# Substitutions in a minibinder against a DUF3617 protein

The target is a DUF3617 family protein from Sphingorhabdus.

Target sequence: MNMRKTSILAILGAAMTVAACSDNSDVNGDGKVSRNERADEMRRDGYLAMQPGRWRTSFAFTEIDVPRLGNKEKEQIREELSTGASGISCLSEANAAQPGPDFFGGEGAEDCNYRKFDIAGNRVSMQLSCGMGSMGKADMDLDGTVGDTEFRFDTKLVVHVPIAGKIKLDGTMTGKHEGSCRGDE

Starting binder sequence: QKKHFSNFVIFILIKVLILILDFLPEKGNEEKKEFLKELKKPYKKFKKSGGKFYNPKAQKKAEKILKKFEN

All structures and effects described here come from computation, with no experimental measurement.

## Design 1

Changing the binder's K to N at position 3 leaves predicted binding essentially unchanged. This loop lysine has no stable partner, and the asparagine only grazes target P101, F103, G105 and G106 in a shifted pose. The starting binder remains the parent sequence.

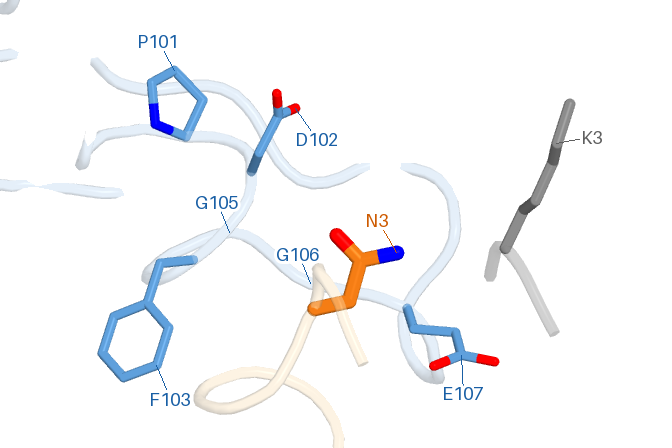
K (gray) to N (orange) at position 3, with the old binder overlaid on the new pose and target P101, F103, G105 and G106 in blue. Throughout, dashed lines are the polar contacts of just the one model drawn; some don't hold up in repeat predictions, and the text doesn't count them.

## Design 2

F to K at position 23 is expected to enhance affinity greatly. Both side chains lie against target L69, E73, Q76 and I77 from helix 1, but lysine adds a hydrogen bond to Q76, and the pose shifts. A hydrocarbon stem with a charged tip plausibly suits this partly polar patch better than a ring. K23 is carried forward.

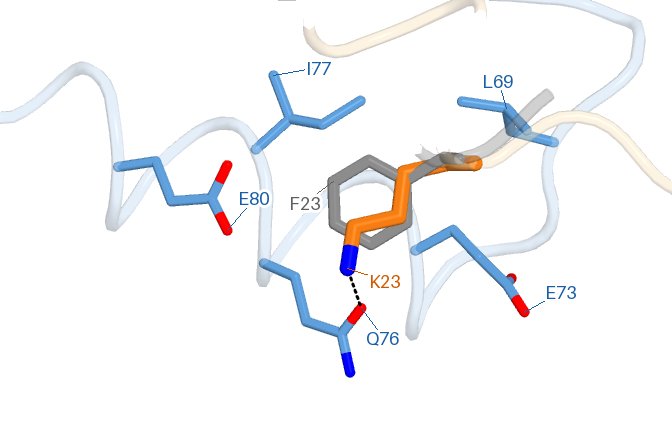
F to K at position 23, beside target L69, E73, Q76 and I77.

## Design 3

With Q to I at position 1, S to T at position 6 and F to L at position 8, the modelled interaction gets weaker. Binder I1 reaches target F103 and F104, but T6 loses serine's hydrogen bond to the target G105 backbone. Binder L8 meets only target F59 and F61, where phenylalanine covers a broad strand surface. Either loss could matter, and the parent sequence stays.

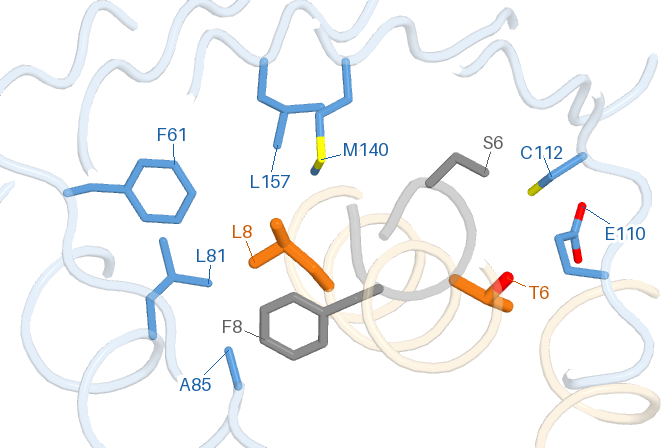
F to L at position 8 and S to T at position 6, poses overlaid, near target F61, C112 and M140.

## Design 4

Predicted binding is reduced by F to L at position 11. Neither residue makes lasting contact with the target from this helix 1 site, so the contacts do not explain the result. F11 stays.

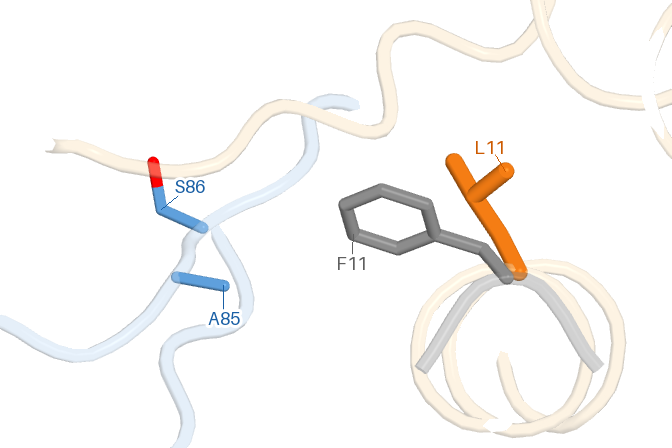
F to L at position 11, with target A85 and S86.

## Design 5

N to F at position 55 improves predicted binding. The loop asparagine only brushes target T83, whereas phenylalanine rests against target F61, L81, G84 and A85. Covering this hydrophobic surface probably helps, although the pose also shifts and rearranges contacts elsewhere. This design becomes the parent sequence.

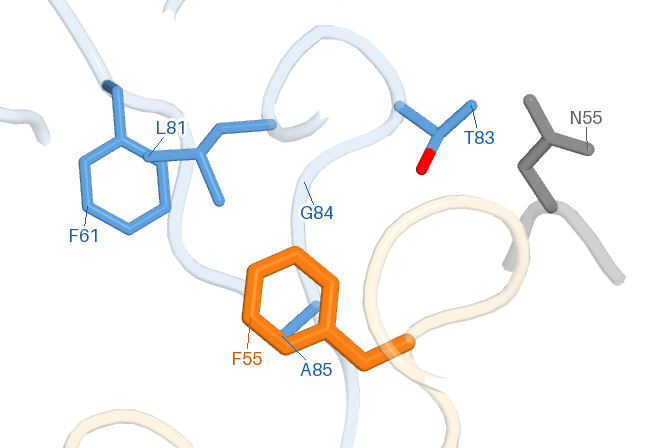
N to F at position 55, poses overlaid, with target F61, L81, G84 and A85.

## Design 6

Together, I to V at position 20, K to G at position 52 and K to A at position 61 are expected to enhance affinity. Binder V20 still meets target V66 and I167. In the loop, G52 keeps a backbone hydrogen bond with target I88 but gives up E185, while A61 in helix 3 largely releases target E80. These local changes do not explain the gain, and no substitution can be credited alone. All three are carried forward.

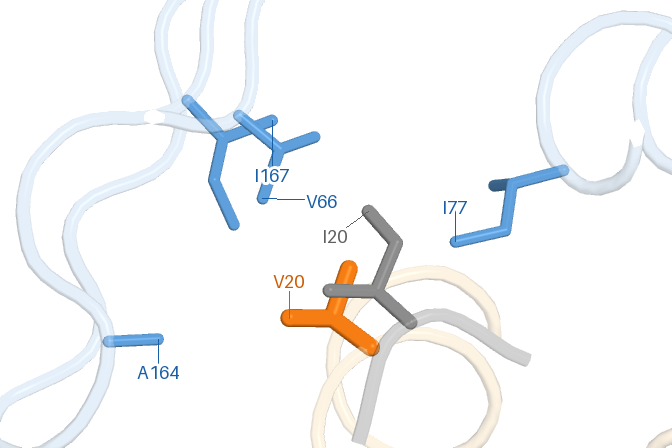
I to V at position 20, near target V66 and I167.

## Design 7

The modelled interaction gets weaker with S to L at position 6. Early in helix 1, serine hydrogen bonds to target D102 and the backbone of A109. Leucine still touches target A109 and C112 but makes none of those bonds, suggesting that the small hydroxyl side chain matters. S6 stays.

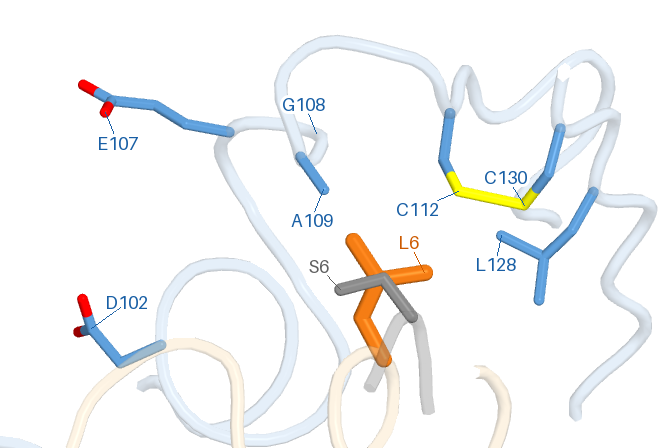
S to L at position 6, near target D102, A109 and C112.

## Design 8

This design combines L to Y at position 21, K to V at position 23 and A to H at position 58, and predicted binding is sharply reduced. Binder Y21 adds target V161 to its I163 contact, while binder H58 still hydrogen bonds to target E80 but loses the backbone pairing and leaves L81. Binder V23 retains only target E73, losing L69, Q76 and I77. That shorter reach is a plausible cause, though it is not isolated. None is kept.

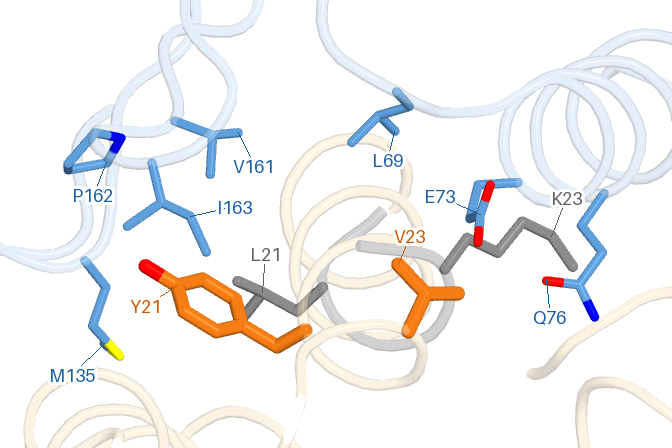
K to V at position 23 and L to Y at position 21, with target E73, Q76, V161 and I163.

## Design 9

Q to K at position 1, V to Q at position 20 and K to Y at position 57 are expected to reduce affinity greatly. Binder K1 loses a hydrogen bond to target E185, and binder Y57 loses the salt bridge with target E79. Binder Q20 trades hydrophobic contact with target V66 and I167 for hydrogen bonds to the P67 and A164 backbones. The binder also docks differently, making the causes hard to separate. The parent sequence stays.

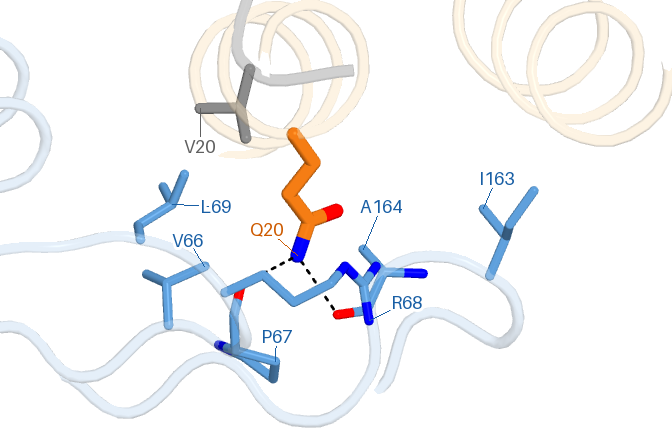
V to Q at position 20, poses overlaid, with target V66, P67, L69 and A164.

## Design 10

L to I at position 13 reduces predicted binding. This helix 1 residue keeps target M132 but moves from G136, K137 and A138 to L157 and V159. Branching next to the backbone may fit this spot less well than leucine's shape. L13 stays.

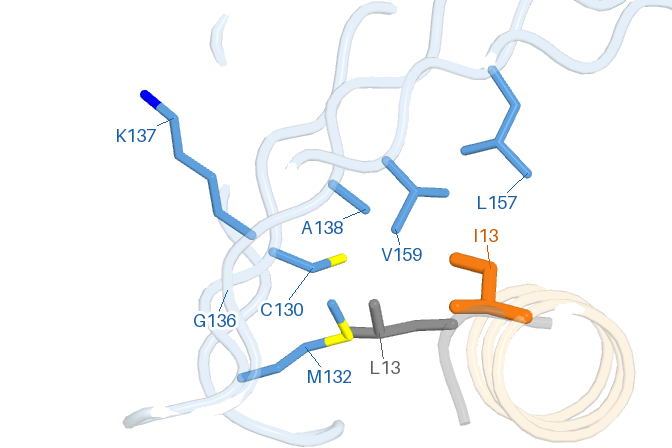
L to I at position 13, among target M132, A138, L157 and V159.

## Design 11

The modelled interaction weakens with Q to N at position 1, V to L at position 9 and L to I at position 13. Binder N1 loses the bond to target E185, and binder L9 leaves target L128 and C130 for neighbors including F59 and L142. Binder I13 repeats the contact changes of design 10 and could account for the decline itself. None is kept.

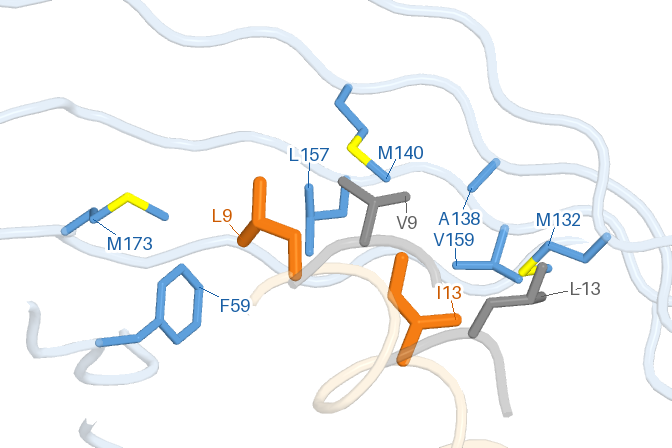
L to I at position 13 and V to L at position 9, with target F59, M132, M140 and L157.

## Design 12

F to V at position 53 makes the modelled interaction much weaker. The loop phenylalanine lies across target F59, S86 and G87, whereas valine misses F59 and only skims the others. The ring's reach and flat face appear important, and F53 stays.

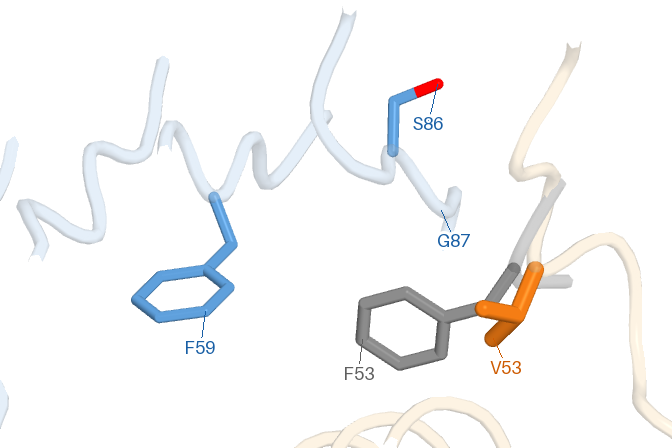
F to V at position 53, beside target F59, S86 and G87.

## Design 13

Predicted binding is about the same after V to F at position 9. Both helix 1 residues contact target L128, C130 and M140, so this hydrophobic area seems to accept extra bulk without rewarding it. The parent sequence keeps V9.

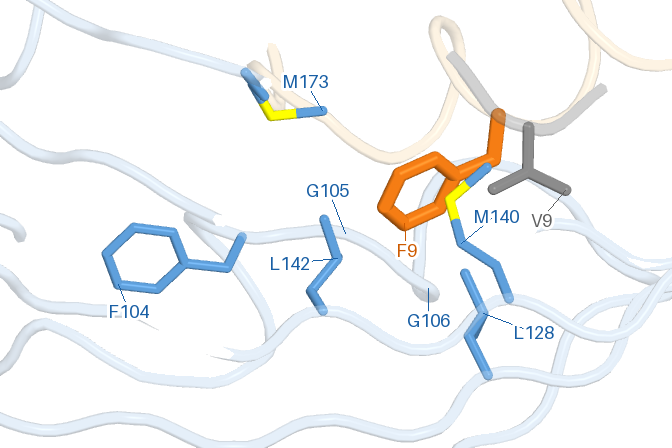
V to F at position 9, near target F104, L128 and M140.

## Design 14

With S to F at position 6, F to M at position 8 and K to R at position 57, predicted binding is greatly reduced. In a shifted pose, binder F6 touches more surface and bonds to the target F104 backbone, but loses the hydrogen bonds to D102 and A109. Binder M8 abandons target F59, M140 and M173, while R57 preserves the salt bridge to target E79. The first two substitutions look the likelier causes, and none is kept.

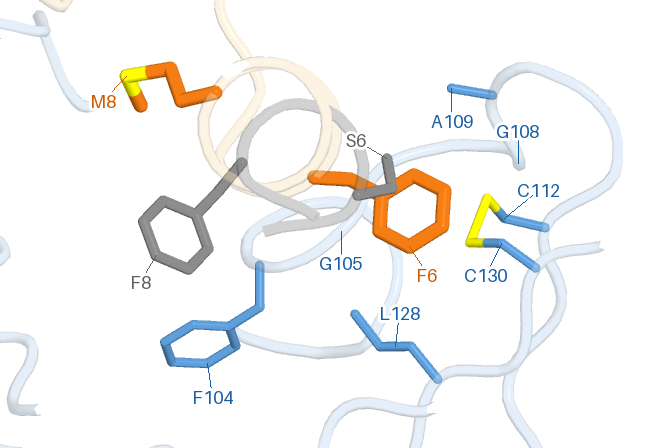
S to F at position 6 and F to M at position 8, with target F104, A109, C112 and L128.

## Design 15

L to V at position 13 is expected to reduce affinity. Like isoleucine, valine exchanges target G136, K137 and A138 for L157 and V159, supporting the idea that beta branching fits poorly here. L13 stays.

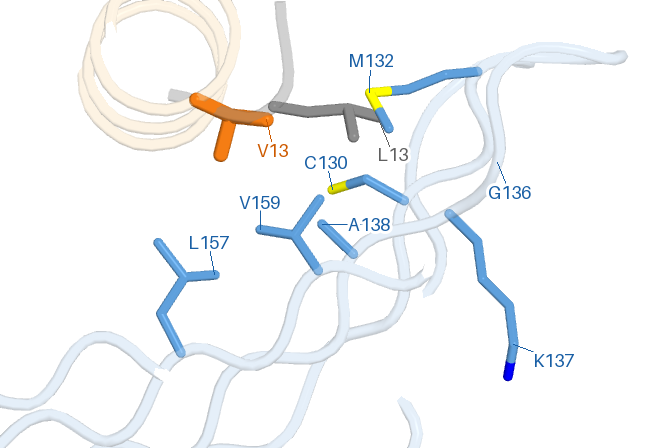
L to V at position 13, among target M132, A138, L157 and V159.

## Design 16

Combining Q to H at position 1, F to M at position 35 and A to Y at position 58 leaves the modelled interaction far weaker. Binder H1 loses its hold on target E185, and binder Y58 keeps target L81 but loses the backbone bond with E80. In helix 2, M35 retains target M135 and I163 and adds V161. The lost bonds may contribute, as may binder H4 leaving target T57. The parent sequence stays.

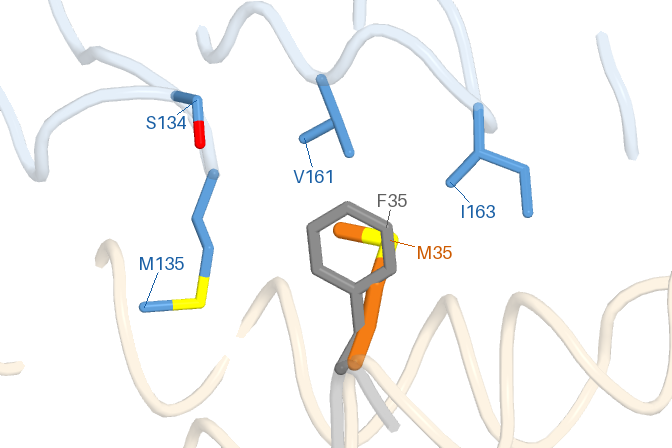
F to M at position 35, beside target M135, V161 and I163.

## What this target wants from a binder

Design 6 is the best overall, with predicted binding greatly improved over the start and a confidently modelled interface. It carries V20, K23, G52, F55 and A61.

Final binder sequence: QKKHFSNFVIFILIKVLILVLDKLPEKGNEEKKEFLKELKKPYKKFKKSGGGFYFPKAQKAAEKILKKFEN

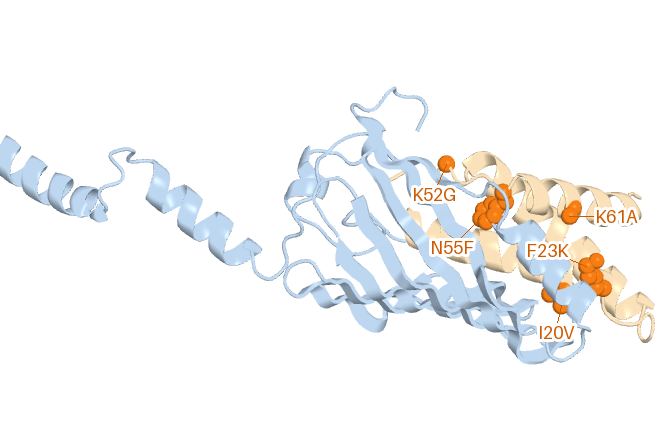
The whole final complex, with the target pale blue, the binder pale orange and side chains that differ from the start as orange spheres.

The predictions favor a hydrophobic face on binder helix 1, including F8, V9, L13, V16 and V20, set against the target's strands and neighboring residues. Position 13 prefers leucine to isoleucine or valine, while position 9 accepts valine or phenylalanine. Polar residues are favored near the helix ends: serine at 6 to hydrogen bond with target D102 and A109, and a long lysine at 23 beside target E73 and Q76.

In the binder's later loop, the predictions favor aromatic rings at 53 and 55, around target F59 and A85 to G87. The best model also has backbone bonds from binder G52, Y54 and A58, and a salt bridge from binder K57 to target E79.

The predictions argue against valine at 53 and against leucine at 6 or 11, even though F11 has no steady target partner. Replacing F8, making 20 polar, shortening K23, removing the charge at 57 and enlarging A58 also look unfavorable, but that evidence comes only from combined substitutions.